The target was a NUDIX domain-containing protein from Bacteroidales: MEPLVVKICEGWLQSGEHRLVAIMARYRGGWIWVMNRNRSTWELPGGHIETGEEPDETASRELFEETGALDFSMVPLFDYTIQQGSARSDCRMFYAAVTKLGALPQSEIQKIGMFDSPPDELTYEGVQLQLFEAALGYVSES

The starting nanobody, numbered sequentially along the chain, was: QVQLQESGGGLVQPGGSLRLSCAASGTIFSSSLVGWYRQAPGKERELVASIISDGSLLYAESVEGRFTISRDNVKNTLYLQMNSLKPEDTAMYYCRDYFTNSWGQGTQVTVSS

A model of the two together, with the target as the first chain:
């Protein structure tokens, strides 16, 4: 299996080509991570862009569906690519400041957690952790 | 307890190459997230490249195709091969181990036109 190679873009990729979003979601001083129902590992909120969605629409939908967030701001941080062999996915990282968190909707997510730093057991440990680390450089706490 | 020691910086002409090394004690690079950051005068420190335990790689777009991060698990040493160097690559380069939040002292890379 070829290793995944993540490239953090300096600019924005072509509109309409994005496949995935991921979200750095801040709530009451912690970062929200989610745990899939059939796993014991954590991952960032996010998912695939559905037909007819723009990336920001996907990010807002996935944040609600996976965490129950009701009130939040949502801003893009950067685009990135994930390459494995000849396969490439264009992706967008978002920052969300969550001010109201509701009940977890029925979904593939069994629970959420708030962490000061990434939890130890990650589903996509290389990619998710590397992206989280890179994103911290874009997020400013004033 | 954790010590990171960078080496391999220097003065080089545009288009040249350098190989940075970071030797570590008190941590196991093969089980960690490790990477190279750089800081040019008057700028914030930025991530250049990283590698994590499963071998997955990350690069900033500004160095893509020119820099290669690698790890020697026997020597517990992190490398950055820098090719096709540009004046914009001039910076202090730092090695970091994320899980221990440890930084090296830095090694200077200067690309003079």
């Amino acid at each position: 299996m070829e290793p995944l190679v993540v490239k953090i873009c300096e600019g924005w990729l072509q509109s309409g080509e994005h496949r995935l979003v991921a979200i750095m979601a801040r709530y009451r001083g912690g970062w929200i991570w989610v745990m899939n129902r059939n796993r014991s590992t954590w991952e960032l909120p996010g998912g695939h862009i559905e037909t007819g969605e723009e990336p920001d629409e996907t990010a807002s939908r996935e944040l609600f569906e996976e965490t129950g967030a009701l009130d939040f701001s949502m801003v893009p941080l950067f685009d990135y690519t994930i390459q494995q062999g000849s396969a490439r996915s264009d992706c967008r990282m978002f920052y969300a400041a969550v001010t109201k968190l509701g009940a977890l909707p029925q979904s593939e997510i069994q629970k959420i957690g708030m962490f000061d730093s990434p939890p130890d057991e990650l589903t996509y440990e290389g990619v998710q952790l590397q992206l989280f680390e890179a994103a911290l450089g874009y997020v400013s706490e004033s | 307890q954790v010590q990171l020691q960078e080496s391999g910086g220097g003065l080089v002409q545009p288009g040249g190459s350098l190989r940075l090394s970071c030797a570590a004690s008190g941590t196991i690079f093969s089980s960690s997230l490790v990477g190279w950051y750089r800081q040019a005068p008057g700028k914030e420190r930025e991530l250049v490249a990283s590698i994590i335990s499963d071998g997955s790689l990350l690069y900033a777009e500004s160095v893509e195709g020119r820099f290669t991060i690698s790890r020697d698990n026997v020597k517990n040493t992190l490398y950055l091969q820098m090719n096709s160097l540009k004046p914009e690559d001039t910076a202090m380069y730092y090695c970091r181990d994320y899980f221990t939040n440890s930084w090296g002292q830095g090694t200077q890379v200067t690309v003079s036109s």

All structures and outcomes here were computed rather than measured, with effects on binding predicted from modelled interfaces.

When round 1 introduced L57I and R96N, predicted binding loosened. The nanobody's L57, in CDR2, had paired its backbone with target L4 and V6 while resting against V5, and R96, in CDR3, had formed a salt bridge with target E133. The variant could not be placed reliably, so its contacts were unknown. Asparagine lacks the charge for that bridge, a plausible cost, but the two replacements were not separated. The starting sequence remained the working design.

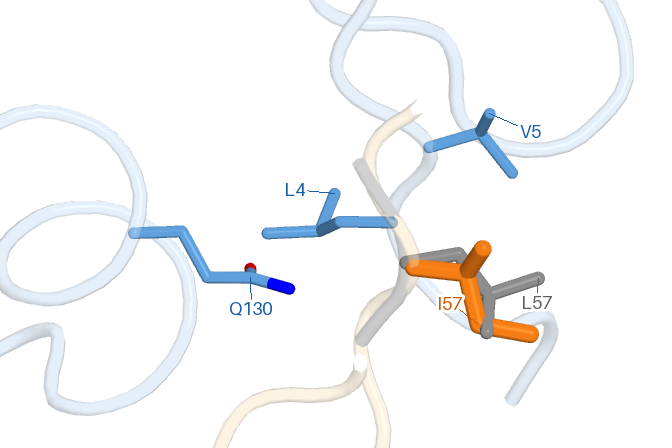
L57I overlaid on the earlier pose near target L4, V5 and Q130, with the old side chain gray, the new one orange and target residues blue. Only one of the repeated predictions is pictured each time, with dashes for its possible hydrogen bonds; the text follows the consensus of the predictions, so the two can differ.

Round 2, S50D and S53D: predicted binding deteriorated against the working design. Of these CDR2 serines, S50 had hydrogen-bonded to target Q130, whereas S53 had only grazed target E125. No dependable binding geometry emerged. Added negative charge may have been unwelcome beside a target helix carrying E125 and E133, and both replacements were dropped.

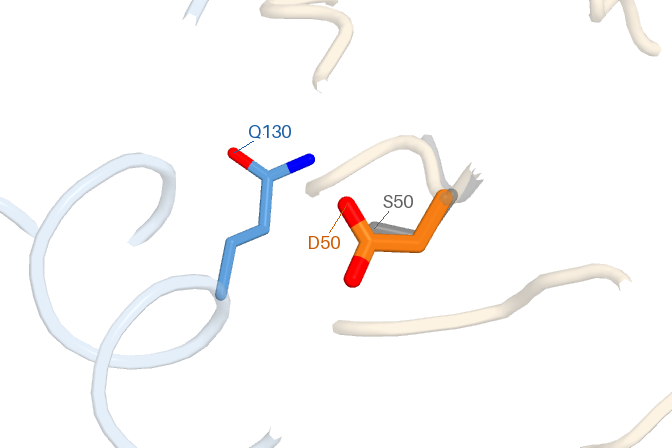
S50D overlaid on the earlier pose beside target Q130.

Round 3 tested S56T with F99R, and the nanobody was predicted to bind far more tightly. In CDR2, T56 kept serine's backbone hydrogen bond to target Q130 and added packing against L4, G126 and V127. In CDR3, F99 had leaned on target L129, while R99 found no lasting partner. Nanobody D54 gained a hydrogen bond to the backbone of target G126, and S50 lost its backbone bond to Q130. Threonine's extra methyl probably filled a small hollow, although neither replacement was tested alone. Both entered the working design.

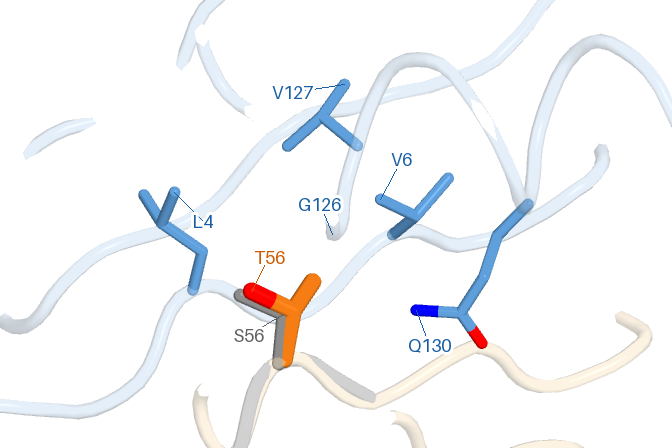
S56T among target L4, V6, G126, V127 and Q130.

Upon L33F and L57F in round 4, the complex was predicted to form far less readily. L33, in CDR1, had sat against target L129 and Q130, and L57 had run alongside the target strand at L4 to V6. The model gave no trustworthy placement for the variant. A rigid phenyl ring may have been too bulky at either site, and both leucines stayed.

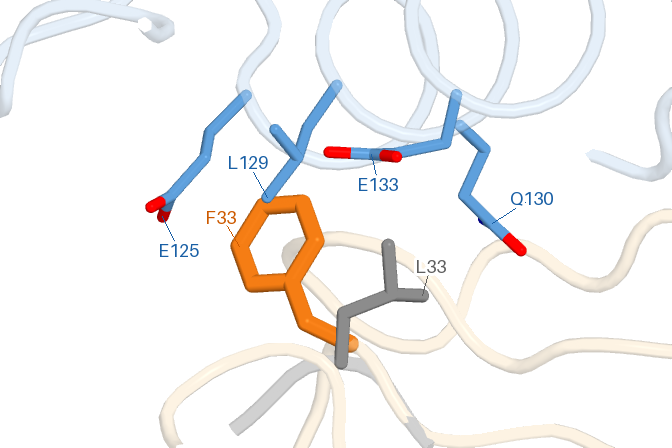
L33F overlaid on the earlier pose near target E125, L129, Q130 and E133.

As a variant of the working design, Y98L with R99L in round 5 was a much weaker predicted binder. In CDR3, Y98 had packed against target E133; L98 reached L129 and Q130 as well, and L99 brushed L129. Elsewhere, however, the nanobody's framework L47 came off target A134, and both D54 and T56 lost their interactions with target G126. The more hydrophobic loop may have shifted the nanobody, gaining local contact at the expense of the wider fit. The pair was discarded.

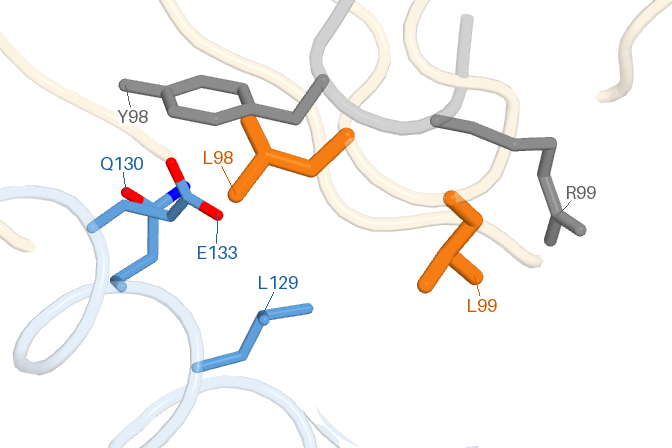
Y98L and R99L beside target L129, Q130 and E133.

When F29L and I52A went in for round 6, predicted binding tightened. Position 29, in CDR1, had no persistent target contact before or after. I52, in CDR2, had touched target E125, G126 and L129, whereas A52 touched only G126, and nanobody S50 recovered its backbone hydrogen bond to Q130. A smaller side chain may have let CDR2 settle more comfortably against the helix, though an indirect contribution from L29 could not be excluded. Both were carried forward.

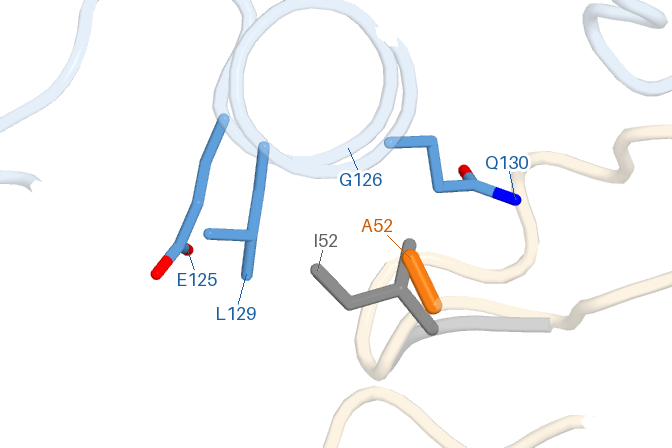
I52A beside target E125, G126, L129 and Q130.

Round 7, I28D and L33T: predicted binding improved over the working design. In CDR1, position 28 stayed out of the interface, and T33 kept leucine's contacts with target L129 and Q130. The differences appeared elsewhere. Nanobody E61 gained a salt bridge with target K7, and R99 gained one with D120, also pairing with E125 in this model. Nanobody I51 took over from S50 in making a backbone bond to Q130, while D54 lost its bond to G126. A small repositioning may have brought these charges together. Both replacements joined the working design.

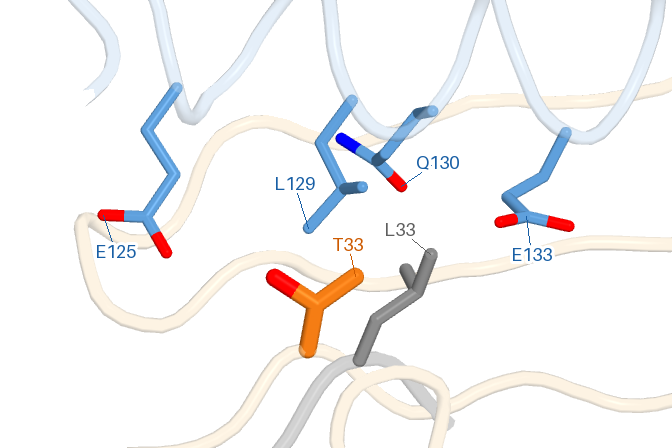
L33T near target E125, L129, Q130 and E133.

Round 8 paired R96K with Y98R, and the computed result was likely looser binding. K96 preserved the salt bridge with target E133, and R98 also bridged E133 while extending its packing to P118 and L129. Meanwhile nanobody T33 left L129, and R99 lost its bridges to target D120 and E125. Crowding positive charge around the same glutamate may have rearranged CDR3 unfavorably. Neither replacement was kept.

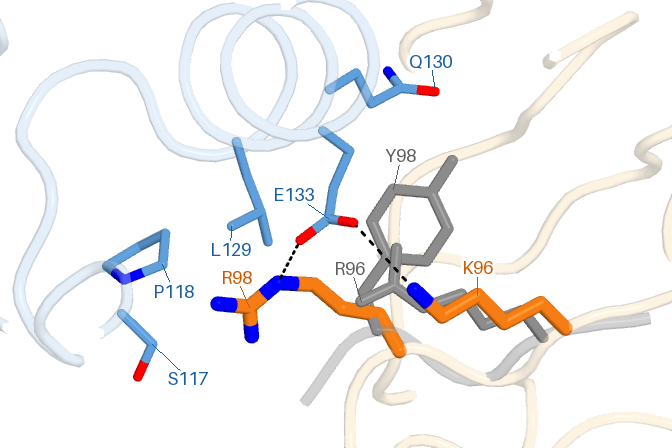
Y98R and R96K near target S117, P118, L129, Q130 and E133.

With I51T and D54W in round 9, the complex was expected to form much less readily. In CDR2, I51's backbone hydrogen bond to target Q130 gave way to a glancing contact, and W54 merely skimmed target E125 where D54 had skimmed G126. Nanobody T56 lost its packing on G126, although S50 regained its backbone bond to Q130 and Y98 reached L129. A large ring with little to pack against, or a more polar residue at 51, may have unsettled the loop. The working design was unchanged.

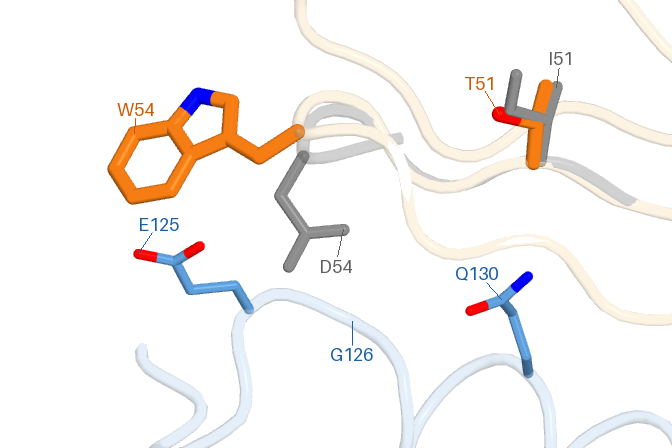
I51T and D54W near target E125, G126 and Q130.

Round 10's variant, T33I with R96V, was predicted to be a weaker binder than the working design. I33 covered target L129 and Q130 as threonine had, but V96 gave up the salt bridge to E133 and found nothing in its place. The nanobody's bridges from E61 and R99 also disappeared, while D54 regained its bond to target G126. Lost charge pairing seemed the likeliest cause, consistent with round 1, though R96 was never replaced alone. T33 and R96 stayed.

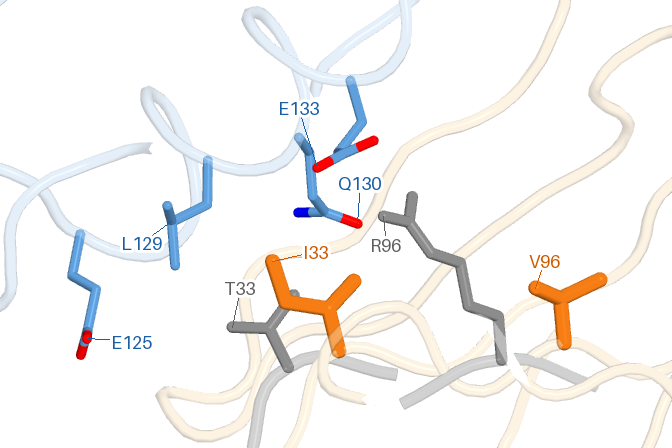
T33I and R96V beside target E125, L129, Q130 and E133.

When round 11 introduced S53V and G55A, predicted binding held about steady. In CDR2, position 53 remained without a stable partner, and A55 lightly touched target P3 and L4, as glycine had. Nanobody R99 lost its bridges to target D120 and E125 with no evident penalty, suggesting that those bridges were dispensable and could not alone explain the earlier setbacks. The replacements were not adopted.

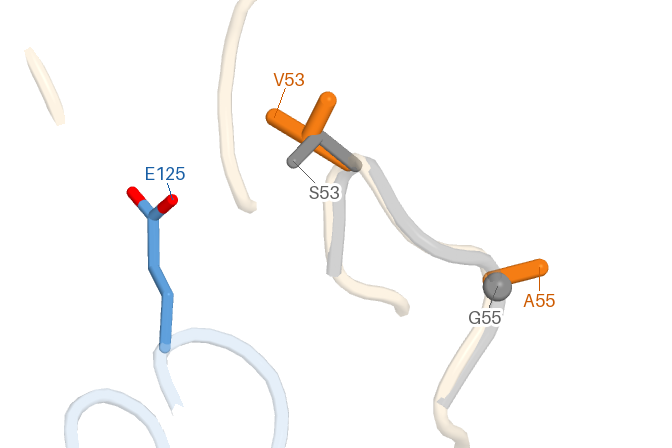
G55A and S53V with target E125.

Round 12, S50R and S53N: predicted binding deteriorated sharply. Nanobody S50 had hydrogen-bonded to target Q130, S53 had been free of steady contacts, and the variant had no reliable bound arrangement. Since position 53 had just tolerated valine, suspicion fell mainly on arginine, which was probably too long for serine's place against the helix. Both serines were retained.

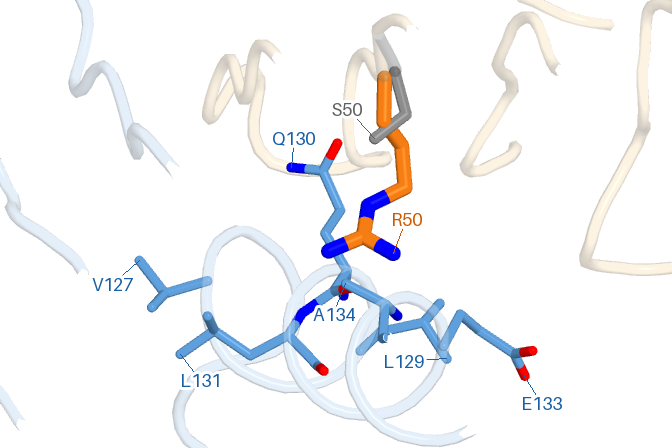
S50R overlaid on the earlier pose among target V127, L129, Q130, L131, E133 and A134.

Round 13 tested S50G with S53G, giving a nanobody predicted to be on par with the working design. G50 lost the hydrogen bond to target Q130 and scarcely touched it, and G53 stayed uninvolved. Nanobody D54 bonded to target G126 and Y98 spread onto L129 and Q130, while E61 lost its bridge to K7. Small size at position 50 therefore seemed to matter more than the hydroxyl, although the new contacts may have compensated. The working design stood.

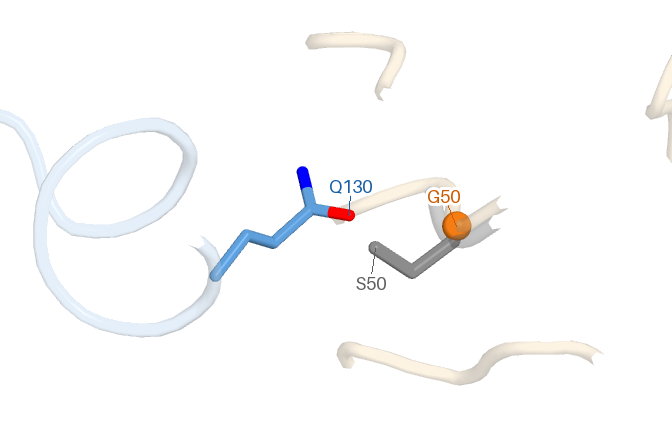
S50G beside target Q130.

Upon L57M and Y59V in round 14, the complex was predicted to form about as readily. Both CDR2 positions kept their backbone pairing, 57 with target L4 and V6, and 59 with V6 and I8. Their side chains left target V5, with M57 reaching P3 and V59 reaching K7. Nanobody E64 gained a bridge to K7, and R99 lost its bridges. Strand pairing runs through the main chain, which probably explained the tolerance, though rounds 1 and 4 cautioned against assuming that any side chain would do. Neither replacement was carried forward.

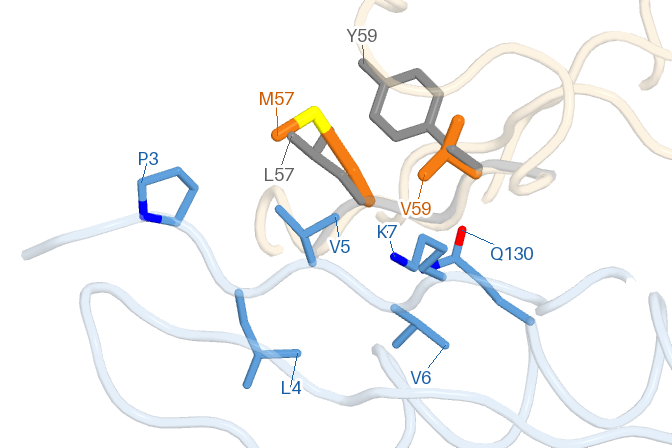
L57M and Y59V with target P3, L4, V5, V6, K7 and Q130.

As a variant of the working design, S50Q with L57M in round 15 was a far weaker predicted binder. Its placement was too uncertain to show what became of S50's bond to target Q130 or L57's strand pairing. Because M57 had been tolerated in the previous round, glutamine was the likelier cause, again pointing to limited room at position 50. The variant was set aside.

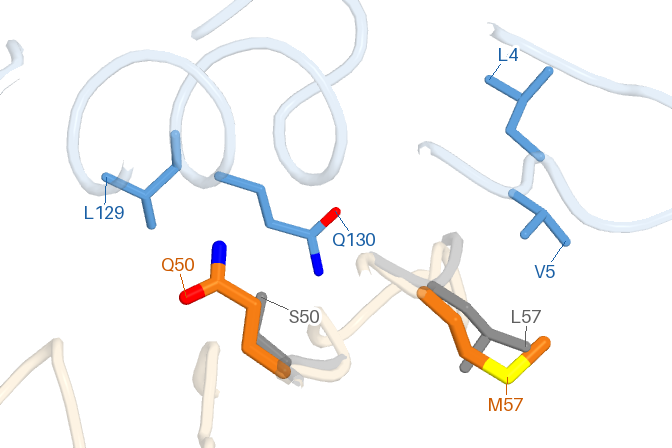
L57M and S50Q overlaid on the earlier pose near target L4, V5, L129 and Q130.

When D54N and Y98R were introduced in round 16, predicted binding became much looser. N54 grazed target G126 just as aspartate had. R98 added a bridge to target E133 and packing on L129, but, as in round 8, nanobody T33 lost L129 and R99 lost its bridges. The repetition suggested that arginine at 98 disturbed its neighbors, though the contacts did not explain why the drop was larger here. Both replacements were dropped.

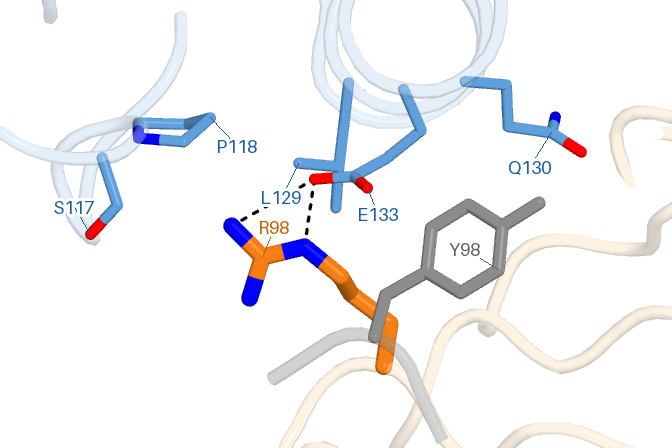
Y98R near target S117, P118, L129, Q130 and E133.

Round 17, T33Y and L58S: predicted binding fell far below that of the working design. Y33 still lay against target L129 and Q130. L58, in CDR2, had spanned target V6, I8 and Q130; S58 added a hydrogen bond to the V6 backbone but no longer reached I8. Nanobody Y59 lost its backbone pairing with I8, I51 its bond to Q130, and L47 its contact with A134, despite gains at nanobody D54, E61 and E64. Leucine had probably served as a hydrophobic wedge between strand and helix, although tyrosine's bulk could also have hurt. Neither was kept.

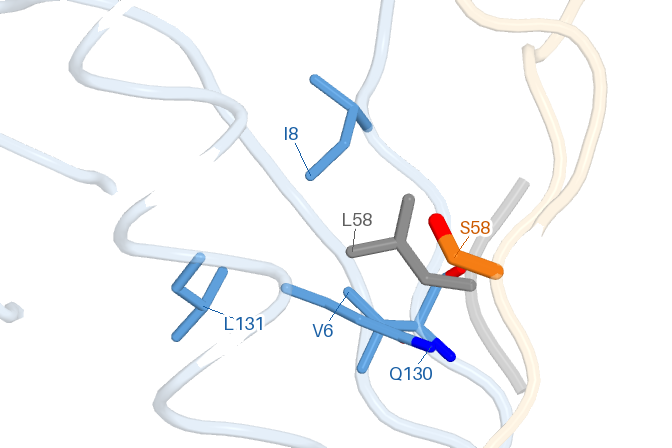
L58S among target V6, I8, Q130 and L131.

Round 18 combined T56Y with L58R, and the nanobody was predicted to bind far more loosely. T56 had nestled against target L4, G126 and V127, and L58 against V6, I8 and Q130. The variant adopted a different pose, with Y56 on target T51 and R58 forming a salt bridge with target E50 and a hydrogen bond to the T51 backbone. The original site presumably could not accommodate the added bulk or charge, and the pair was rejected.

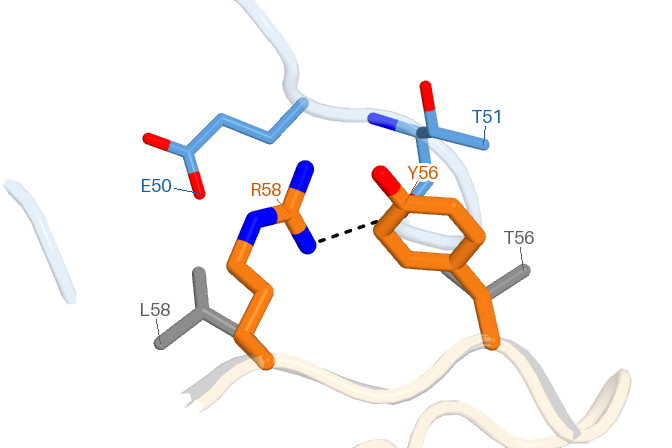
L58R and T56Y beside target E50 and T51, with the old nanobody overlaid on the new pose.

The best design overall was the one from round 7, carrying I28D, F29L, L33T, I52A, S56T and F99R. It was predicted to bind far better than the start, with a confidently modelled interface: QVQLQESGGGLVQPGGSLRLSCAASGTDLSSSTVGWYRQAPGKERELVASIASDGTLLYAESVEGRFTISRDNVKNTLYLQMNSLKPEDTAMYYCRDYRTNSWGQGTQVTVSS

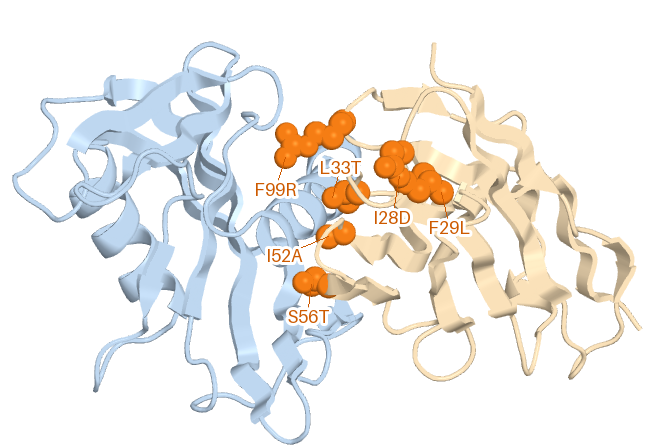
The whole final complex, with the target pale blue, the nanobody pale orange and side chains that differ from the start as orange spheres.

The predictions favored a nanobody that paired with the target's L4 to I8 stretch while covering the helix from E125 to A134. Nanobody L57, Y59 and E61 supplied the backbone pairing, with some side-chain freedom at 57 and 59. Between strand and helix, the preferred residues were a compact threonine at 56 and a hydrophobic leucine at 58. Against the helix, modest sizes fared best: serine or glycine at 50, alanine at 52 and threonine at 33, with the backbones of 51 and 56 bonding to target Q130. In CDR3, the models favored a positive residue at 96 and tyrosine at 98, both facing target E133, while R99's bridges appeared optional.

The changes to avoid, by the same predictions, were large or charged residues at 50, aromatics at 33 or 56, polar residues at 58, loss of charge at 96, and arginine or leucine at 98. Because replacements always came in pairs, each preference remained an inference, but extra local contacts repeatedly failed to improve predicted binding when the surrounding fit suffered.